# Editing a minibinder against a ferritin-like protein

A phenylalanine on a target helix marked this site, with leucines and small side chains nearby and charged residues farther out. The target was a ferritin-like domain-containing protein from Fundidesulfovibrio, possibly a single domain of it, and the binder was an 82-residue helical miniprotein.

Target sequence: MTKTLLKYLNEQLQTEIASFLEYSLRSASCGDPCMERELAAFALEEAEHIRQLMALIARNGGEVSMSAPQSFPADSLDDFFERSLAREDDAILRYTVLLPLLPTEADRAVLQSSIDQEALHREQILRLRSACGHSADRS

Starting binder: MTKEQAEKYLRKIYDDAEEDEKKEDDPEIKELYKMKKEFVEAVLTLLDLSDPTEEQIKVLIKMAGAAGKYDKKIKKIKEELK

Predicted starting complex, target first:
Amino acid sequence: MTKTLLKYLNEQLQTEIASFLEYSLRSASCGDPCMERELAAFALEEAEHIRQLMALIARNGGEVSMSAPQSFPADSLDDFFERSLAREDDAILRYTVLLPLLPTEADRAVLQSSIDQEALHREQILRLRSACGHSADRS
Amino acid sequence: MTKEQAEKYLRKIYDDAEEDEKKEDDPEIKELYKMKKEFVEAVLTLLDLSDPTEEQIKVLIKMAGAAGKYDKKIKKIKEELK
């Protein structure tokens, strides 16, 4: 495994940990039961991405590096959606850059599945923002 | 904290949430206990990977700490039902 590949895999891992933490915390603190359940599902899918990345790094002889953000901004729902969309776009871009660097089709298939899930998360966040915009703006 | 200590700690949180869910009649509160269990189980799965370092275990325990936010919400809802 090249140092560049290991660096990008571990950067992706940090992004997934941040996503897991923020989705789980916002799920627990939001006032809408439907949104609460959807954000919890996003967090659990990010946990699966974390597992896949840890296994991929180890399988390719790399050393896993983990850290967690100390906190997240206590800000508006709009700020949360904007930050989440940016993080999802960053994750998709990094996974896409990583694809040709992986040595096997099996490893590439894992990351392609993750790209597809992040793209779905992005669309679902846009739908949540649109649906919650009426309620959040009037609350 | 060792892997075994972390697993025991998380397993107890899971088991306690399962017991509390069974005792609960309110469907919203039952769902919150279910979500708490799902988060703890996800972290247990990550912990069961190879031999994690102490630093990796610290991050995994922090990830499980999100489950505590469900406890606060459950307490608030129970006060409102009284």
């Amino acid at each position: 495994m090249t140092k560049t590949l290991l660096k990008y895999l571990n950067e992706q891992l940090q992004t997934e940990i941040a996503s897991f933490l923020e989705y789980s915390l916002r799920s627990a603190s939001c006032g809408d039961p439907c949104m609460e359940r959807e954000l919890a599902a996003f967090a659990l899918e990010e946990a699966e991405h974390i597992r896949q990345l840890m296994a991929l790094i180890a399988r390719n002889g790399g050393e896993v590096s983990m850290s967690a953000p100390q906190s997240f901004p206590a800000d508006s729902l709009d700020d949360f959606f904007e930050r989440s969309l940016a993080r999802e776009d960053d994750a998709i871009l990094r996974y896409t850059v990583l694809l040709p660097l992986l040595p096997t089709e099996a490893d590439r298939a894992v990351l392609q599945s993750s790209i597809d899930q992040e793209a779905l998360h992005r669309e679902q966040i846009l739908r949540l923002r649109s649906a919650c915009g009426h309620s959040a703006d009037r609350s | 904290m060792t892997k075994e200590q972390a697993e025991k700690y998380l397993r107890k949180i899971y088991d306690d949430a399962e017991e509390d869910e069974k005792k609960e009649d309110d469907p919203e509160i039952k769902e919150l206990y279910k979500m708490k269990k799902e988060f703890v189980e996800a972290v247990l799965t990550l912990l069961d990977l190879s031999d994690p370092t102490e630093e990796q275990i610290k991050v995994l325990i922090k990830m499980a700490g999100a489950a505590g936010k469900y406890d606060k919400k459950i307490k608030k809802i129970k006060e409102e039902l009284k």

All structures and binding outcomes were computed, and none was tested by experiment. Each mutant was built on and compared with the baseline, the best design up to that point. Edited positions are always the binder's.

## 1. E31→D, A42→G, L60→N

E31 grazed target R37, A42 grazed target L44 and A47, and L60 rested on target M66. The predicted effect on binding was a large impairment.

The mutant had no reliable docked structure. Glycine may have loosened helix 2, and asparagine removed a hydrophobic side chain, but the edits could not be separated.

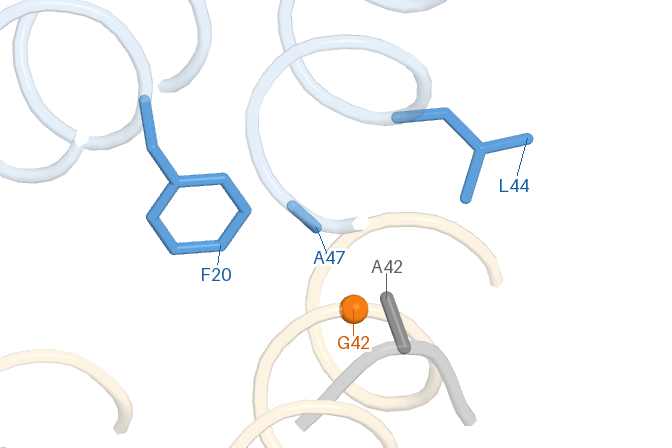
A42→G beside target F20, L44 and A47, with the old side chain gray, the new one orange and target residues blue. Throughout, dashed lines are the polar contacts of just the one model drawn; a bond that most other predictions lack is treated as absent in the text.

## 2. A42→S, L49→W, Y70→Q

A42 lay lightly against target L44 and A47, and the loop residue L49 against target R51 and M54. Y70 hydrogen-bonded to target S27 and covered A28. Modelled binding was judged equivalent to the baseline's.

W49 reached target M54, A58 and V64, while S42 and Q70 made only glancing contacts. The added hydrophobic surface may have offset the lost tyrosine contacts.

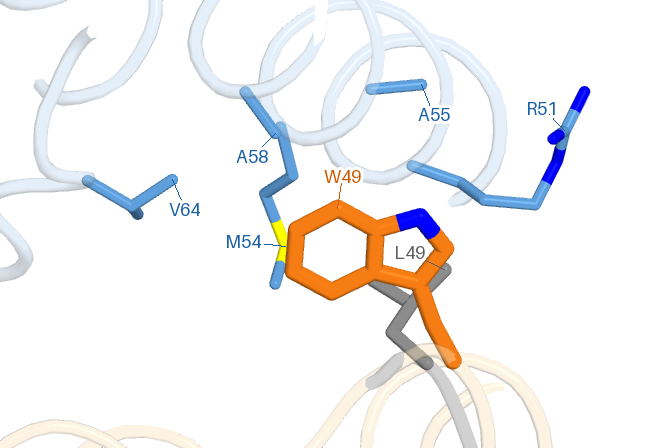
L49→W with target R51, M54, A58 and V64.

## 3. K62→R, A66→M, Y70→M

K62 met target A68 and hydrogen-bonded to the P69 backbone, A66 brushed target S24 and L25, and Y70 engaged target S27 and A28. Predicted affinity roughly matched the baseline.

M66 settled against target L21 and L25, and M70 kept target A28. Both hydrogen bonds disappeared, as did binder K73's links to target C30 and E36. Packing gains plausibly balanced polar losses.

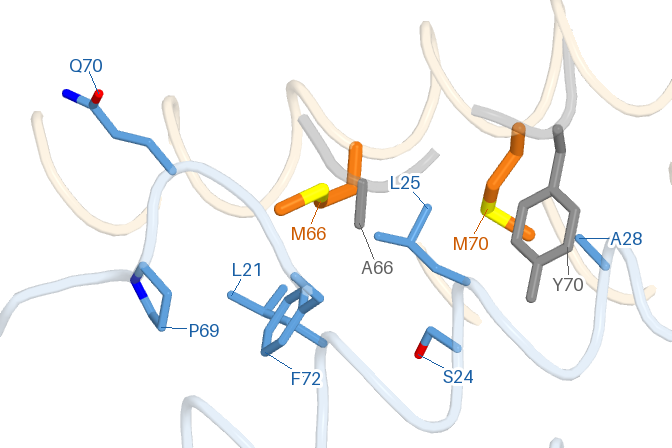
Y70→M and A66→M near target L21, L25 and A28, with the old binder laid onto the new pose.

## 4. E31→R, V43→M, A66→M

All three old residues made light contact: E31 with target R37, V43 with target F20, and A66 with target S24 and L25. The computed binding call was greatly weakened.

R31 formed a salt bridge with target E36, M43 met target F20, and M66 again found target L21 and L25. Elsewhere, binder M35, E38 and V59 lost target R37, L44 and I17, respectively. Since A66→M had been tolerated in mutant 3, the other edits were likelier causes, perhaps by shifting helix 2.

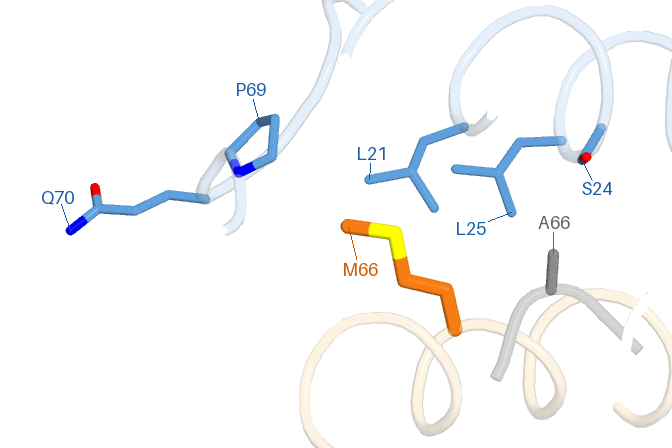
A66→M with target L21, S24 and L25.

## 5. E38→D, L46→K

E38 lay along target L44, and L46 sat against target I50 and R51. The model indicated a severe impairment.

No dependable complex emerged. Lysine would bring a positive charge to a hydrophobic patch beside target R51, and aspartate offers less carbon chain to target L44. Either could have contributed.

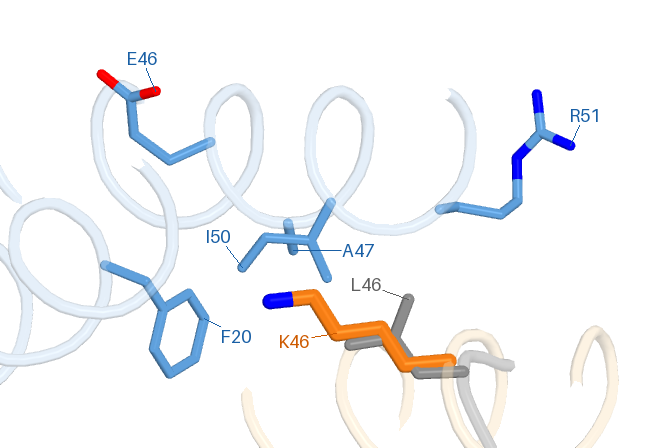
L46→K near target I50 and R51, with the mutant laid onto the earlier design's pose.

## 6. E28→R, K62→L

E28 had no persistent partner, while K62 contacted target A68 and the P69 backbone. Against the baseline, predicted binding was judged better, and both edits were carried forward.

L62 gave up the hydrogen bond but spanned target L21 and A68, and binder K73 gained a hydrogen bond to the target S27 backbone. Leucine probably suited this nonpolar spot better than lysine. R28 remained unpaired, though its charge could have helped from a distance.

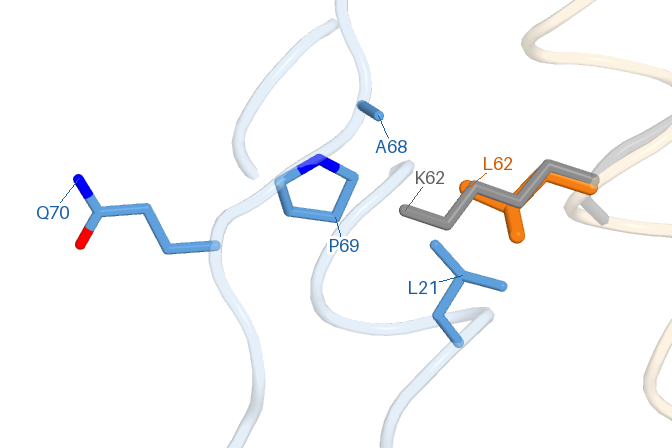
K62→L with target L21, A68 and P69.

## 7. E38→L, L46→Y, V59→N

E38 touched target L44, L46 touched target I50 and R51, and V59 nestled among target I17, M66 and S67. Predicted affinity fell far below the baseline.

The binder could not be placed with confidence. Asparagine and tyrosine both put polar groups into largely hydrophobic surroundings, a possible cost, while leucine removed an acid near target R37.

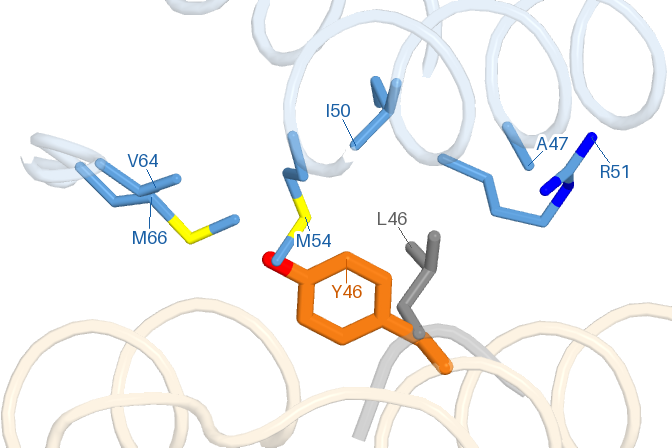
L46→Y near target I50, R51 and M54, with the mutant laid onto the earlier design's pose.

## 8. E55→R, A66→F

E55 skimmed target M66, and A66 skimmed target S24. The computed binding call was essentially unchanged.

R55 stayed peripheral. F66 reached target L21 and F72, but binder F39 shifted toward target L21 and away from A40, A43 and L44. The larger ring seemed to redistribute packing without improving it.

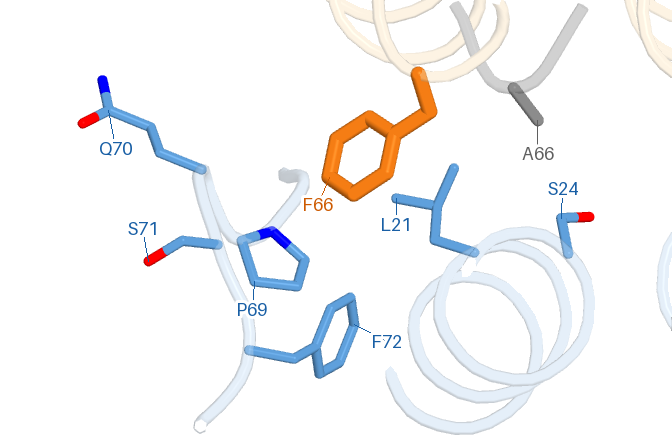
A66→F with target L21, S24 and F72.

## 9. V59→L, Y70→E

V59 sat among target I17, M66 and S67, and Y70 held target S27 and A28. A large impairment was predicted.

L59 kept its partners and added target A68, whereas E70 made no lasting contact. Binder M35 lost target E36 and R37, and binder F39 lost target S24. Neutral replacements for Y70 had been tolerated, so a negative charge near target E36 was a reasonable suspect, although crowding by L59 was not excluded.

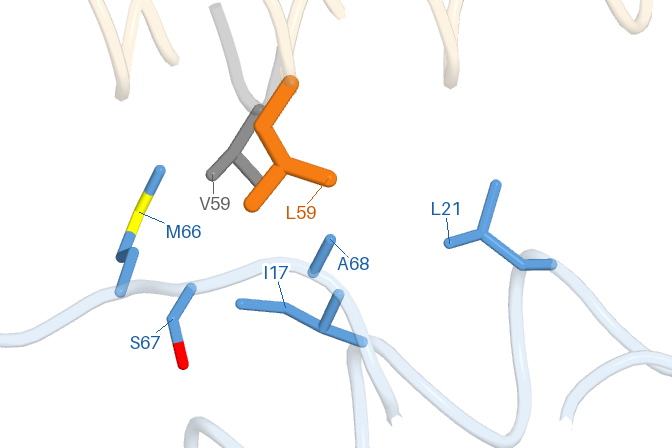
V59→L with target I17, M66, S67 and A68.

## 10. M35→I, V40→I, T45→I

M35 lay across target E36, R37 and A40. V40 had no regular target partner, and T45 grazed target R51. Modelled binding was judged better, and these edits joined the baseline.

The isoleucines reproduced the old contacts, which left the gain unexplained at those positions. Elsewhere, binder R28 now touched target P33 and formed a salt bridge with E36, and binder L60 met target M66. The edits may have subtly reseated helix 2, but none could be credited alone.

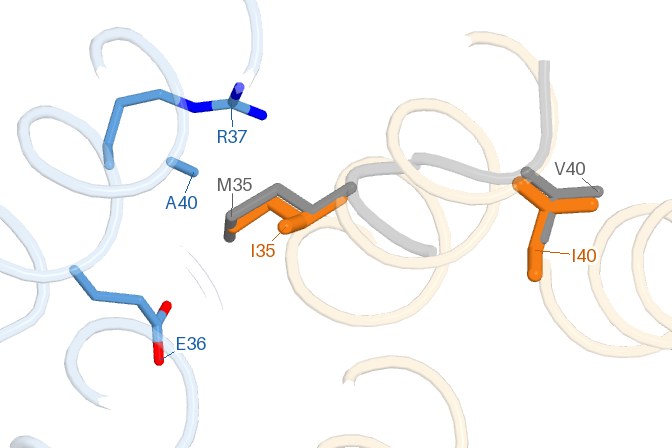
M35→I and V40→I with target E36, R37 and A40.

## 11. F39→E, L60→F, K69→A

F39 was surrounded by target F20, S24, A40, A43 and L44. L60 touched target M66, and K69 lay over target L25 and A28. Predicted affinity was about level with the baseline.

E39 exchanged the ring's packing for a hydrogen bond to target S24, and A69 retained only faint contact. F60 extended to target M54, possibly compensating, but the contacts did not fully explain why losing F39 was tolerated.

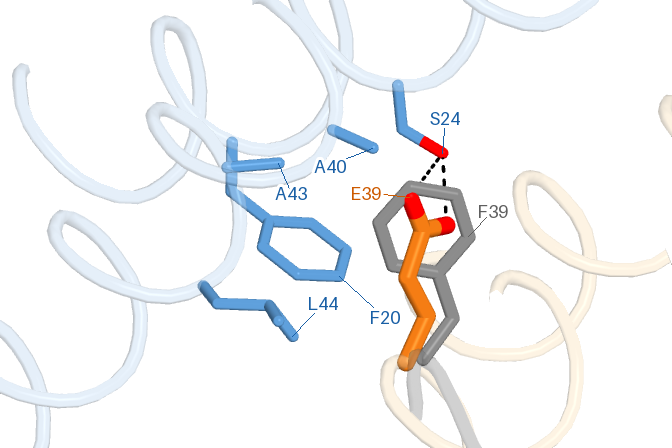
F39→E with target F20, S24, A40, A43 and L44.

## 12. L49→E, Q56→M

L49 rested on target M54, while Q56 touched target M66 and hydrogen-bonded to the V64 backbone. The computed binding call stayed about the same.

E49 left target M54 for a salt bridge with R51, and M56 lay against target V64 and M66. This edge apparently accepted trades between polar and hydrophobic contacts.

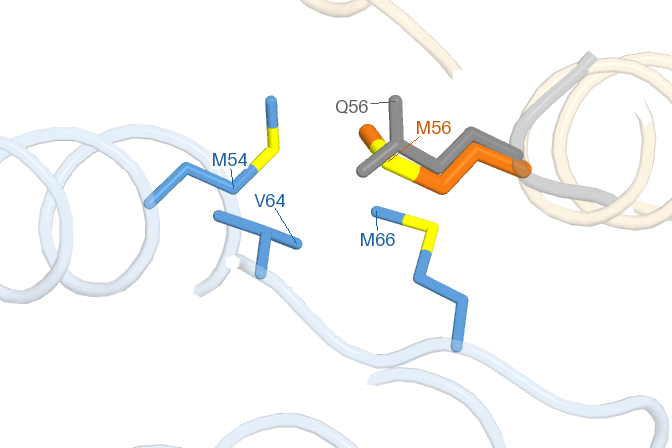
Q56→M with target M54, V64 and M66.

## 13. R28→K, L46→F

R28 touched target P33 and paired with E36, and L46 sat against target I50 and R51. The prediction was a probable wash.

K28 lost both partners, while F46 added target A47 and M54. Binder I35 lost target E36 and R37, and binder E38 lost its salt bridge to target R37. Broader packing by the ring may have covered those losses.

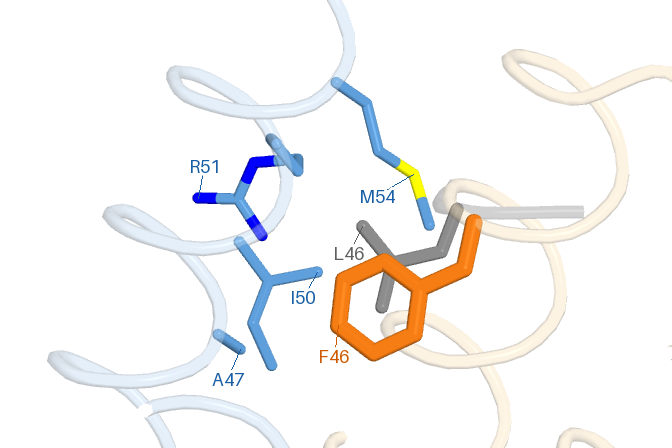
L46→F with target A47, I50, R51 and M54.

## 14. E31→K, L46→Y

E31 formed a salt bridge with target R37, and L46 contacted target I50 and R51. Modelled binding was judged far worse than the baseline's.

No trustworthy binding geometry was found. Lysine would face a like charge at target R37. Tyrosine at 46 had now appeared in two heavily impaired mutants, whereas phenylalanine had been tolerated, so its hydroxyl may have fitted poorly. Neither edit was isolated.

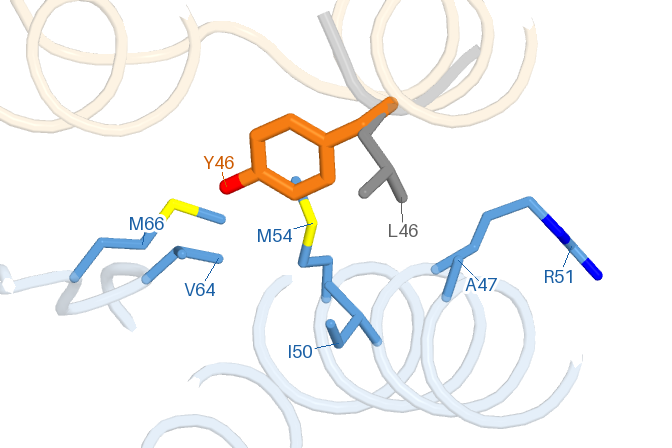
L46→Y beside target A47, I50 and R51, with the mutant laid onto the earlier design's pose.

## 15. L32→W, L46→I, Y70→F

L32 brushed target E36, L46 met target I50 and R51, and Y70 lay over target S27 and A28, hydrogen-bonding to S27. Predicted affinity decreased relative to the baseline.

W32 pressed against target E36, which lost its contacts with binder R28 and I35. I46 added target M54, and F70 kept only target A28. The S27 hydrogen bond had been lost before without a net penalty, so crowding by tryptophan or the different branching of isoleucine may have mattered more.

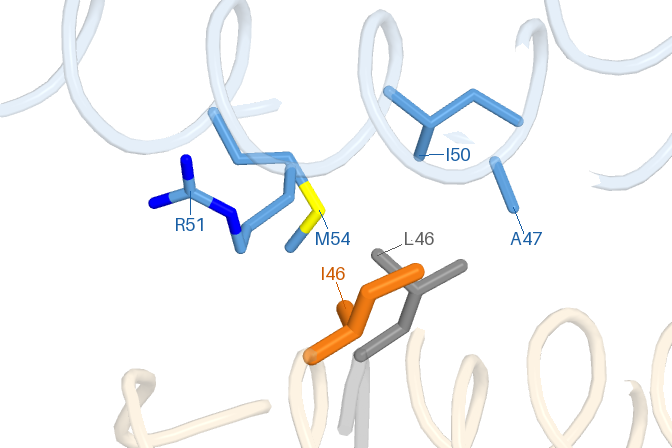
L46→I with target A47, I50, R51 and M54.

## 16. A6→L, L49→E

A6, on helix 1, had no consistent target contact, and L49 touched target M54. The computed binding call was about unchanged.

L6 stayed off the interface, and E49 again paired with target R51. As in mutant 12, the salt bridge seemed a fair substitute for leucine's packing.

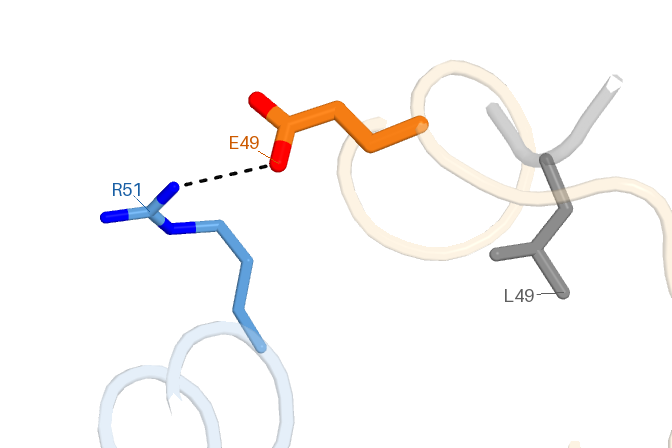
L49→E with target R51, with the old binder laid onto the new pose.

## The final design

The best design was mutant 10, carrying E28→R, M35→I, V40→I, T45→I and K62→L. It was predicted to bind far better than the start, with a confidently modelled interface.

Final binder: MTKEQAEKYLRKIYDDAEEDEKKEDDPRIKELYKIKKEFIEAVLILLDLSDPTEEQIKVLILMAGAAGKYDKKIKKIKEELK

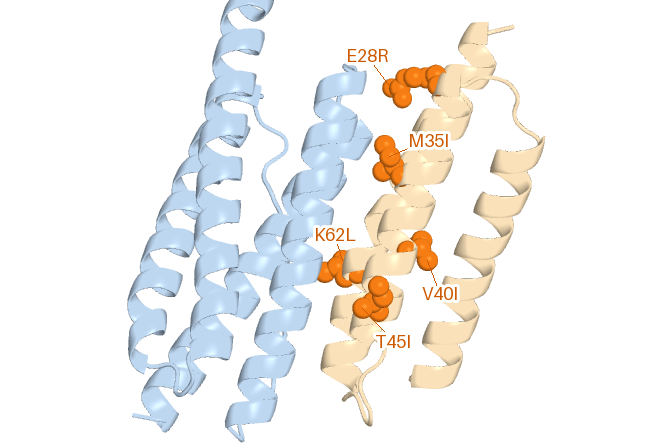
The final complex, with the target pale blue, the binder pale orange and side chains that differ from the start as orange spheres.

## What the target wanted

The predictions favored a hydrophobic middle supplied by helices 2 and 3. Binder V59, L62 and M63 together covered target I17, F20, L21 and M66 through A68, while binder I35 and F39 flanked target A40. Binder L46 lay on target I50, and binder L60 on target M66, with phenylalanine tolerated at either position. F39 made broad contact but was replaceable in one combination.

At the end near target P33, the predictions favored complementary charges: binder R28 and K73 for target E36, and binder E31 and E38 for target R37. Binder Y70 and K73 added hydrogen bonds around target S27. Positions 49 and 56 accepted polar or nonpolar residues, and enlarging position 66 brought no evident gain.

The changes to avoid were those found in the poorest predictions: replacing E31 or E38, lysine or tyrosine at 46, asparagine at 59 or 60, glycine at 42, and glutamate at 70. Methionine at 43, leucine at 59, tryptophan at 32 and isoleucine at 46 also warranted caution. All came with other edits, so each remained a suspect rather than an established cause.